Designing a nanobody against a DUF1273 family protein

The target is a DUF1273 family protein from an Oscillospiraceae bacterium.

Target sequence: MISKKEVPGVKICCFTGHRTIAPTTRTYLVALLNKTLEDLIADGFTEFRTGGARGFDTLAALSVLALRQKHPHVRLCLYLPCRDQTKDWPLGDHVIFENILKQADEVHYLFPTYEKGCMHARNRALVDGSDLCIAYLTENRGGTLYTCSYALKQGVALLNLYDKLS

Starting nanobody, numbered sequentially along the chain: QVQLVESGGGLVQAGGSLRLSCAASGSTISFSQFGWYRQAPGKQRELVAAISYGGLTVYADSVKGRFTLSRDNAKNTVYLQMNSLKPEDTAVYYCNVASYGSYWGQGTQVTVSS

Predicted structure:
């Protein structure tokens, strides 16, 4: 079957970003993200894919869920590397993740448990078939750089919100 | 709508250089991503290089070290410097700009003679 999106006319946005967001930046990042998402929804985007990580992934998921209240056709789809991703997380982060998990429209597990390469496989699955990748990339390193570079290689448009905050 | 103006293609001897440019105009300026793709006769279109608004670049393995992609955000223009050209680089080169939508140039022919 096709490696592209499977539903014609559906516009898909994925997210990638660092797991830590400076407190002084968070308010401005949230405001920019919400404005960007409203514009995308108005432009026909309906499916939003997050990786379920802490930091930007969580922020993006919560923003999509909040906007879904106003735009009921909007869907949150989680792409998780494995089922035990949160096993070592602080309780507060785990509770937030479980709340997001319960509300997501779709949940995709790449592997049943952690395997070598599962994070990269999840990152590729986020991007494959997406029309736009929204990023929070402040340093050219780590999994966020991997996903941004992959998006560029696949011809998926990349919007790095950090570029607009500076 | 986005308008793309490509230039710089032509005929060149193997080992030579060419510089392609692509100027974009329209409403995509705030986070546009540029890419160069190429298509040789009988082959599928392939990525050559892409650059994000913030300057993150990627290159096809076949052109790494020989091609350099850069952008001038003030002019909304990207440049592909192609050095050490080989006959295998012969193709029509297409500029692509992506934002909320994806827009393509008409293409410019690059021919590398042996």
């Amino acid at each position: 079957m096709i490696s592209k999106k499977e539903v014609p006319g559906v516009k898909i946005c994925c997210f990638t970003g660092h797991r830590t967001i400076a407190p002084t930046t968070r308010t401005y990042l949230v405001a920019l993200l919400n404005k960007t998402l409203e514009d995308l929804i108005a432009d026909g985007f309906t499916e939003f894919r997050t990786g379920g990580a802490r930091g930007f992934d969580t922020l993006a998921a919560l923003s999509v869920l909040a906007l879904r209240q106003k735009h009921p056709h909007v869907r949150l789809c989680l792409y998780l590397p494995c089922r035990d991703q949160t096993k070592d997380w602080p309780l507060g982060d785990h509770v937030i993740f479980e709340n997001i998990l319960k509300q997501a429209d779709e949940v995709h597990y790449l592997f049943p448990t952690y395997e070598k390469g599962c994070m990269h496989a999840r990152n590729r699955a986020l991007v494959d078939g997406s029309d736009l990748c929204i990023a929070y990339l402040t340093e050219n390193r780590g999994g966020t750089l991997y996903t941004c570079s992959y998006a560029l290689k696949q011809g998926v448009a990349l919007l790095n919100l950090y570029d607009k905050l500076s | 709508q986005v308008q793309l103006v490509e230039s710089g293609g032509g005929l060149v001897q193997a080992g030579g250089s060419l510089r392609l440019s692509c100027a974009a105009s329209g409403s995509t300026i705030s986070f546009s991503q540029f890419g160069w793709y190429r298509q040789a006769p009988g082959k599928q279109r392939e990525l050559v290089a892409a650059i994000s608004y913030g300057g993150l670049t990627v290159y096809a393995d076949s052109v790494k070290g020989r091609f350099t992609l850069s952008r001038d955000n003030a002019k909304n223009t990207v440049y592909l410097q192609m050095n050490s050209l080989k006959p295998e680089d012969t193709a029509v080169y297409y500029c692509n700009v992506a934002s909320y939508g994806s827009y393509w140039g008409q293409g410019t022919q690059v021919t590398v003679s042996s």

All structures and binding effects described here are computed predictions, not experimental measurements.

Trial 1. Problem: The starting binder is the first template. What happens with proline in place of its Ser52 (CDR2) and valine in place of Ala98 (CDR3)? Solution: Computed binding goes down sharply. Ser52 rests against target Leu152 and Ala98 against target Ala157, but the variant cannot be placed reliably. Proline may distort the loop, or branched valine may fit poorly; either could be responsible.

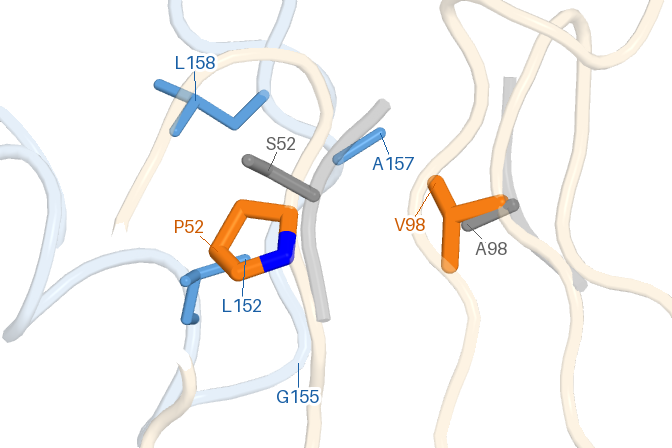
Pro52 and Val98 overlaid on the template's pose near target Leu152 and Ala157, with old side chains gray, new ones orange and target residues blue. Each close-up shows one of several predicted models, with close polar atoms joined by dashes; only those that persist from model to model count as bonds in the text.

Trial 2. Problem: How does the binder fare with tyrosine in place of Phe31 in CDR1? Solution: Predicted affinity increases, and this variant becomes the template. Phenylalanine lies against Leu159 on a target strand, whereas tyrosine meets the helical Asp163 and Lys164. A ring with a polar tip plausibly suits these charged neighbors, although no hydrogen bond from it is seen.

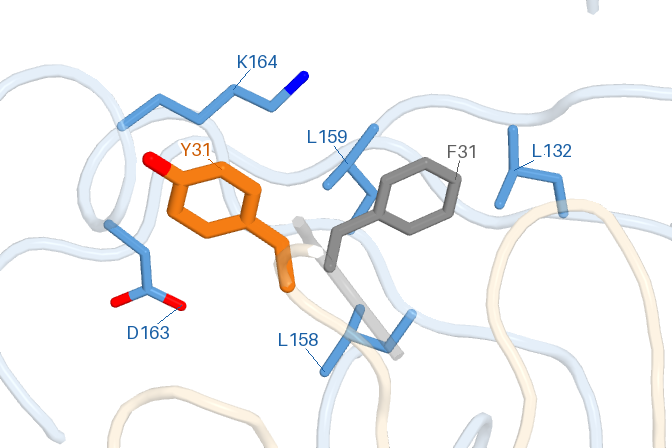
Tyrosine in place of Phe31, with target Leu159, Asp163 and Lys164.

Trial 3. Problem: What follows from serine in place of the binder's Leu56 (CDR2) and arginine in place of Tyr103 (CDR3)? Solution: The pair is strongly disfavored by the calculation. Leu56 covers a hydrophobic patch on a target helix, formed by Leu145, Cys148 and Leu152, while Tyr103 has no lasting contact. No dependable binding position emerges. Small, polar serine probably leaves the patch uncovered, though the arginine may also contribute.

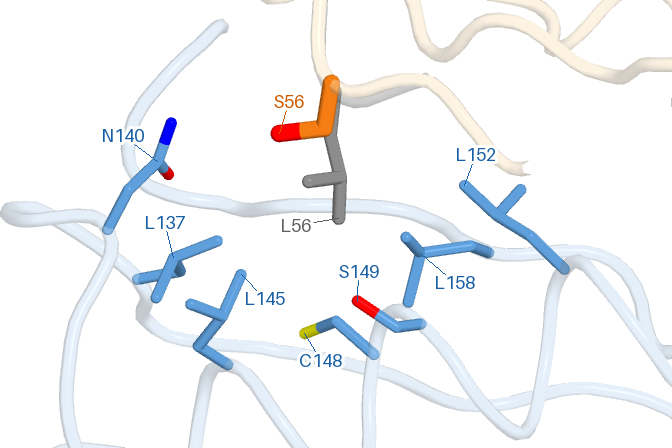
Ser56 overlaid on the template's pose, near target Leu145, Cys148 and Leu152.

Trial 4. Problem: In the binder's CDR1, what is the effect of glycine in place of Thr28 and aspartate in place of Gln33? Solution: Computed binding goes up, and both mutations enter the template. Position 28 makes no sustained contact before or after. Aspartate keeps glutamine's contact with target Leu152 and its hydrogen bond to the Leu158 backbone, but now leans on Leu158 instead of Ala157. The binder's Gly54 loses a backbone hydrogen bond to target Asp163. The shorter polar side chain may fit the strand edge better, or glycine may relax the loop.

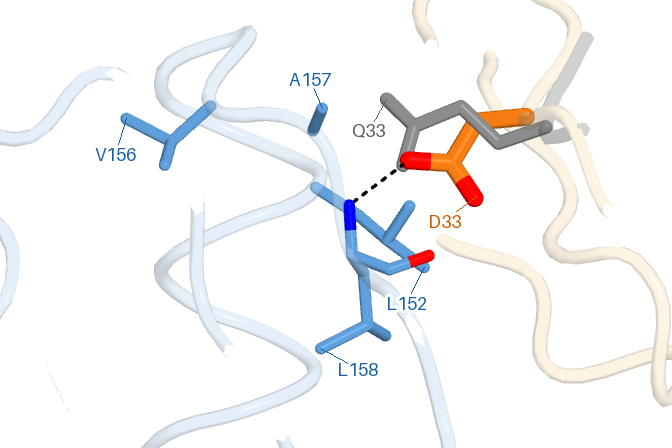
Aspartate in place of Gln33, with target Leu152, Ala157 and Leu158.

Trial 5. Problem: How does CDR3 respond to arginine in place of Ala98 and threonine in place of Ser99? Solution: The pair is predicted to boost binding and is carried forward in the template. Arginine retains alanine's contact with target Ala157 and extends to Gly155 in the same loop. Position 99 only grazes target Leu132 and Ala157 in either form. The longer reach at 98 is a plausible explanation, but the mutations are not tested separately.

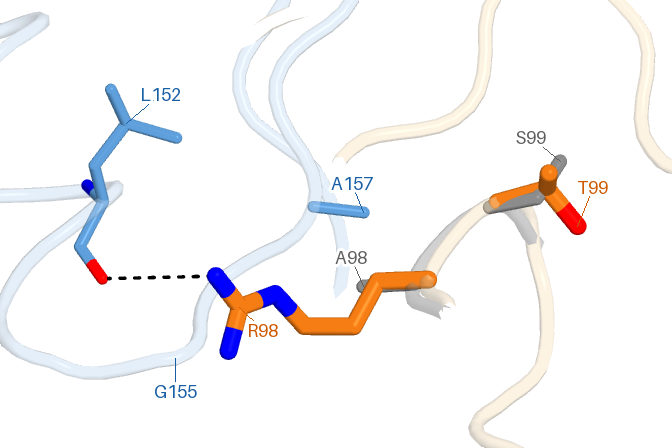
Arginine in place of Ala98 and threonine in place of Ser99, with target Gly155 and Ala157.

Trial 6. Problem: What does aspartate in place of the binder's Gly54, in CDR2, do? Solution: Predicted affinity decreases steeply. In the current template, Gly54 again forms its backbone hydrogen bond to target Asp163. Aspartate loses that bond, gains one to target Asn160, and presses its negative charge close to Asp163. The new bond apparently cannot offset the lost one and the likely repulsion.

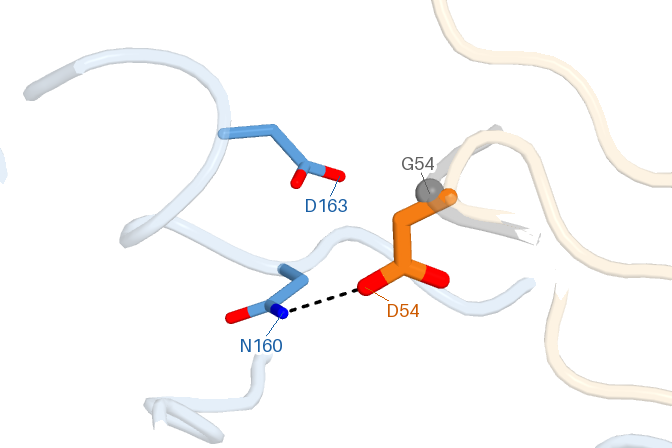
Aspartate in place of Gly54, with target Asn160 and Asp163.

Trial 7. Problem: What results from alanine in place of the binder's Val58 (CDR2) and phenylalanine in place of Tyr100 (CDR3)? Solution: The variant is inferior by the score, so the template stays. Phenylalanine preserves tyrosine's contacts with target Leu40 and Leu132. Alanine still meets target Leu152 and Lys153 but no longer reaches Ser149, and the binder's Ser52 parts from Leu152. Thinner packing along this helix seems to outweigh a new salt bridge between binder Asp61 and target Lys153.

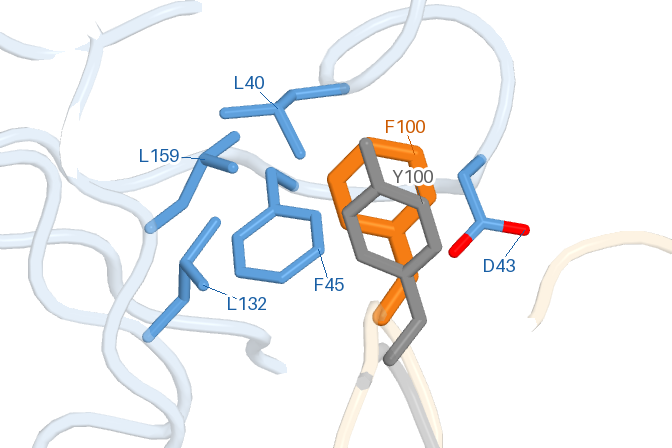
Phenylalanine in place of Tyr100, with target Leu40 and Leu132.

Trial 8. Problem: What if phenylalanine in place of Tyr100 is paired with valine in place of Ile51, in the binder's CDR2? Solution: Computed binding is essentially unchanged, and the template is kept. Either residue at 51 only brushes target Leu152, and either ring at 100 sits against target Leu40 and Leu132. The hydroxyl looks dispensable on this hydrophobic surface, which points to Ala58 as the likelier cause of the loss in trial 7.

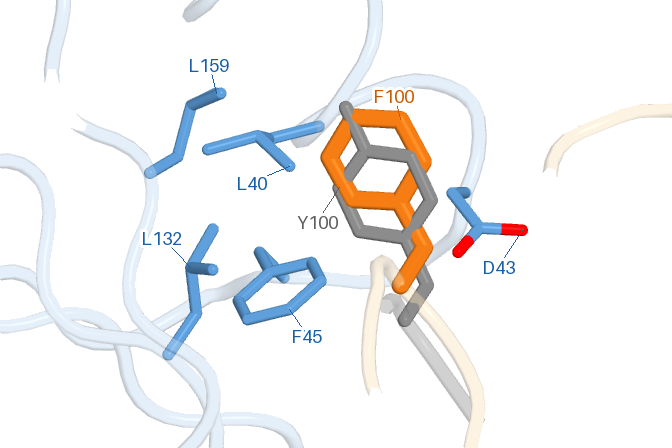
Phenylalanine in place of Tyr100, beside target Leu40, Phe45 and Leu132.

Trial 9. Problem: How does the present binder fare with phenylalanine in place of Tyr31, restoring the original residue? Solution: Predicted affinity holds about level, and tyrosine stays. By now Tyr31 touches target Leu159 as well as Asp163 and Lys164; phenylalanine keeps the latter two. The ring therefore seems to matter more than the hydroxyl in this template, and the contacts do not fully explain the gain in trial 2.

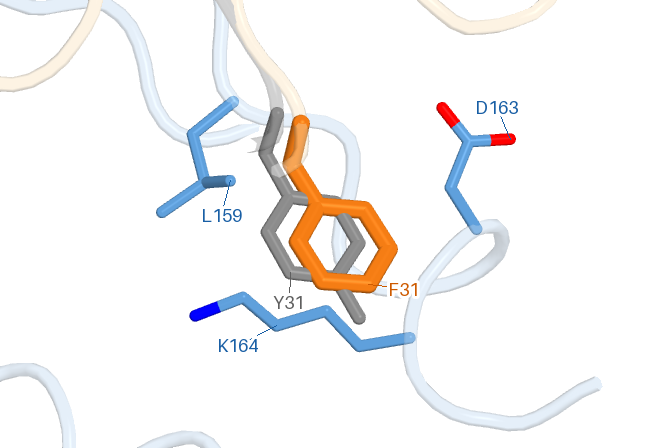
Phenylalanine in place of Tyr31, with target Leu159, Asp163 and Lys164.

Trial 10. Problem: What comes of phenylalanine in place of the binder's Leu56 and isoleucine in place of Arg98? Solution: The combination is predicted to diminish binding greatly. The template's contacts, from Leu56 to the target's Leu145 patch and from Arg98 to its Gly155 and Ala157, give way to an uncertain arrangement. A rigid ring may fit the patch badly despite being hydrophobic, or branched isoleucine may be a poor substitute for flexible arginine.

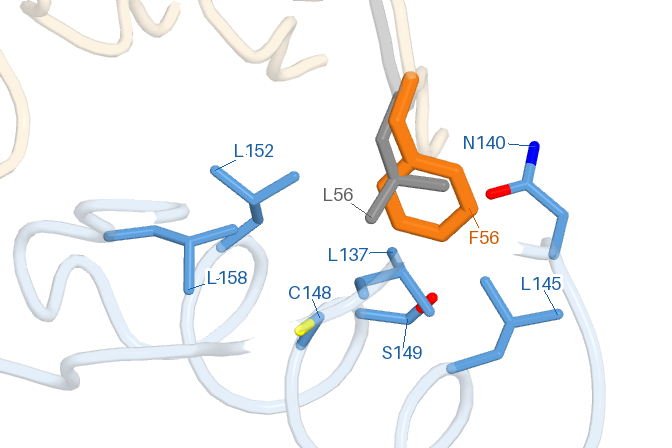
Phe56 overlaid on the template's pose, near target Leu145, Cys148 and Leu152.

Trial 11. Problem: What is the effect of aspartate in place of the binder's Tyr31 and threonine in place of Leu56? Solution: Computed binding goes far down, and the variant has no reliable placement. Aspartate removes the ring lying against target Leu159, Asp163 and Lys164, and could repel Asp163. Threonine offers less hydrophobic surface to target Leu145, Cys148 and Leu152. Either change could explain the drop.

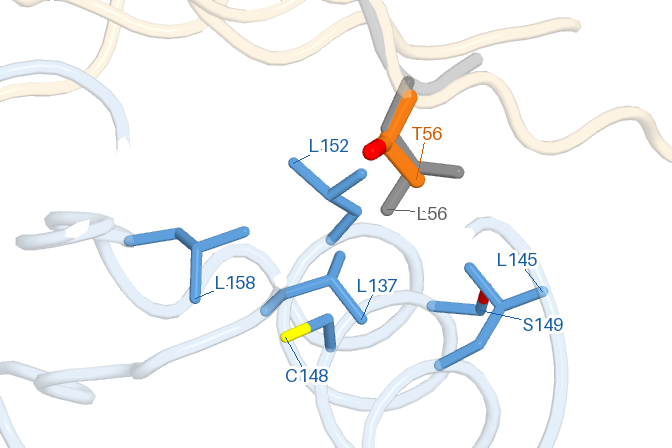
Threonine in place of Leu56, with target Leu145, Cys148 and Leu152.

Trial 12. Problem: Within CDR2, what happens with proline in place of Leu56 and lysine in place of Tyr59? Solution: By the score, this variant is much inferior. Leucine's firm packing becomes glancing contact between proline and target Leu137, Asn140, Leu145 and Leu152. Lysine loses tyrosine's faint touch on target Lys153. Proline is probably too compact to cover the patch and may bend the loop, though lysine's share is unknown.

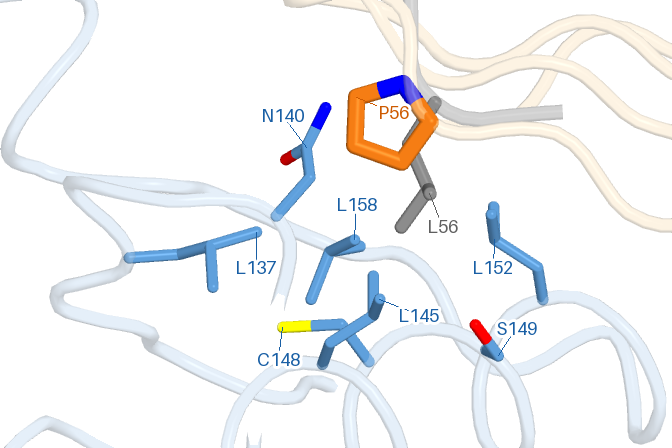
Proline in place of Leu56, with target Leu137, Asn140, Leu145 and Leu152.

Trial 13. Problem: How does CDR2 respond to valine in place of Ala50 and histidine in place of Val58? Solution: The calculation heavily disfavors the pair. Valine at 50 meets target Leu152 more fully than alanine does, but histidine keeps only Lys153, giving up Ser149 and Leu152. The binder's Asp33 also loses its packing against Leu152. Added bulk at these positions may push the binder out of its close fit with the helix.

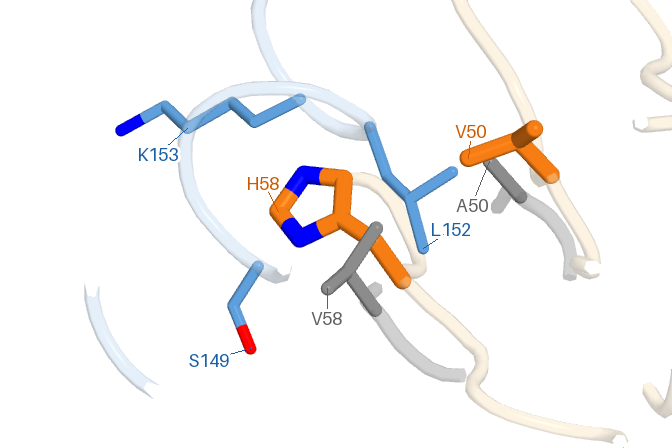
Valine in place of Ala50 and histidine in place of Val58, with target Ser149, Leu152 and Lys153.

Trial 14. Problem: What does histidine in place of the binder's Gly54 do? Solution: Predicted affinity decreases greatly. Histidine lies against target Asn160 and Asp163, but glycine's backbone hydrogen bond to Asp163 disappears. Histidine carries no negative charge, so repulsion alone cannot account for the sensitivity of this position.

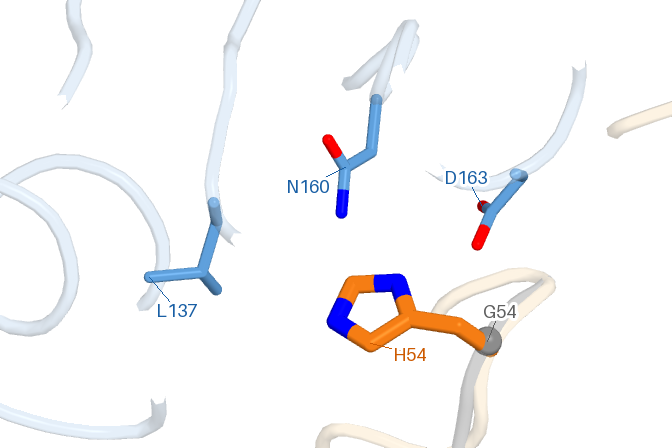
Histidine in place of Gly54, with target Asn160 and Asp163.

Trial 15. Problem: What follows from tryptophan in place of the binder's Asp33 together with threonine in place of Leu56? Solution: Computed binding drops sharply, and the model finds no convincing way to seat the variant. Tryptophan may crowd the space by target Leu152 and Leu158, and it lacks the carboxylate suited to bonding with the Leu158 backbone. Threonine again shortens the side chain over the helical patch, so tryptophan cannot be singled out.

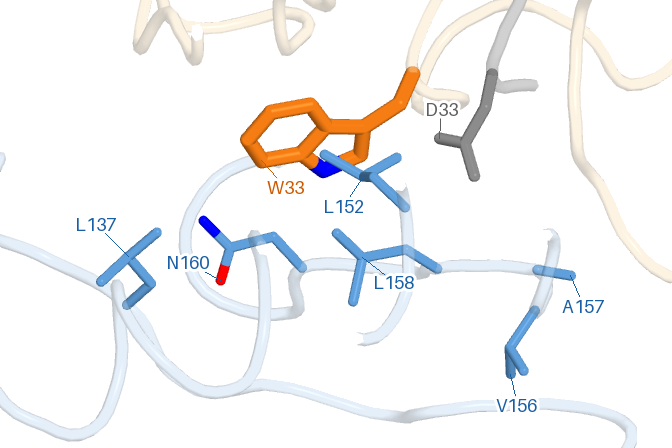
Tryptophan in place of Asp33, with target Leu152, Ala157 and Leu158.

Trial 16. Problem: How does the binder fare with lysine in place of Arg98? Solution: The calculation rates the two about equally, and arginine remains. Both lie along target Gly155 and Ala157. A long, flexible, positively charged side chain appears sufficient, with no special need for arginine's guanidinium group.

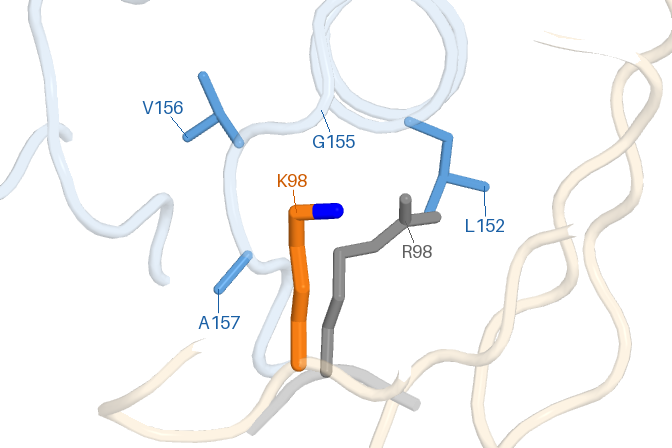
Lysine in place of Arg98, with target Gly155 and Ala157.

Trial 17. Problem: What results from leucine in place of the binder's Gly54? Solution: The mutation is predicted to diminish binding severely. Leucine touches target Asp163 without the backbone hydrogen bond, and a new contact between binder Tyr100 and target Leu159 does not compensate. Acidic, aromatic and aliphatic replacements all lose that bond, suggesting that it depends on glycine's small size or backbone freedom.

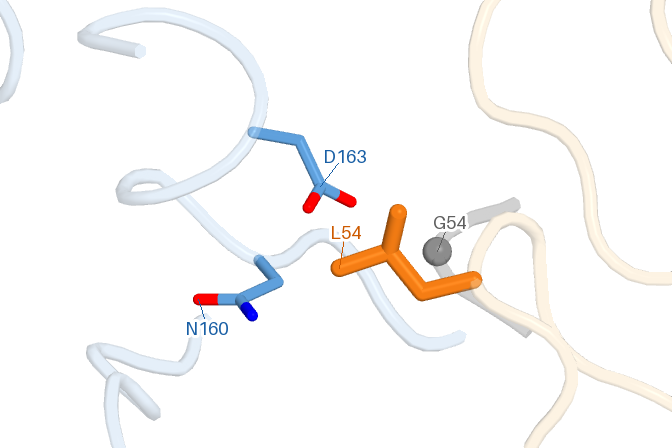
Leucine in place of Gly54, with target Asn160 and Asp163.

The best design overall is the template from trial 5, carrying Gly28, Tyr31, Asp33, Arg98 and Thr99. Its predicted binding is far better than that of the starting nanobody, and its interface is modelled with confidence.

Final sequence: QVQLVESGGGLVQAGGSLRLSCAASGSGISYSDFGWYRQAPGKQRELVAAISYGGLTVYADSVKGRFTLSRDNAKNTVYLQMNSLKPEDTAVYYCNVRTYGSYWGQGTQVTVSS

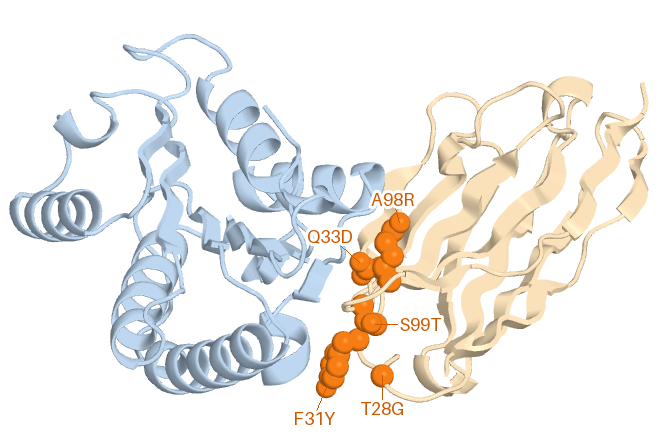
The whole final complex, with the target pale blue, the binder pale orange and side chains that differ from the start as orange spheres.

Against this target, the predictions favor close hydrophobic packing along the helix from Leu145 to Lys153, supplied by the binder's Leu56 and Val58 with support from Leu47 and Ser52. They favor glycine at binder position 54 for its backbone hydrogen bond to target Asp163, and a short polar residue such as aspartate at 33 to meet the Leu158 backbone. Tyrosine and phenylalanine serve about equally at binder position 31, beside target Asp163 and Lys164, and apparently at 100, against target Leu40 and Leu132. Arginine or lysine at 98 suits the target loop at Gly155 and Ala157.

The clearest thing the predictions disfavor is replacing the binder's Gly54, since each substitution there is costly on its own. They also argue against replacing Leu56, shrinking or enlarging Val58, and introducing aspartate at 31, tryptophan at 33, proline at 52 or branched residues at 98, although these warnings all rest on paired mutations.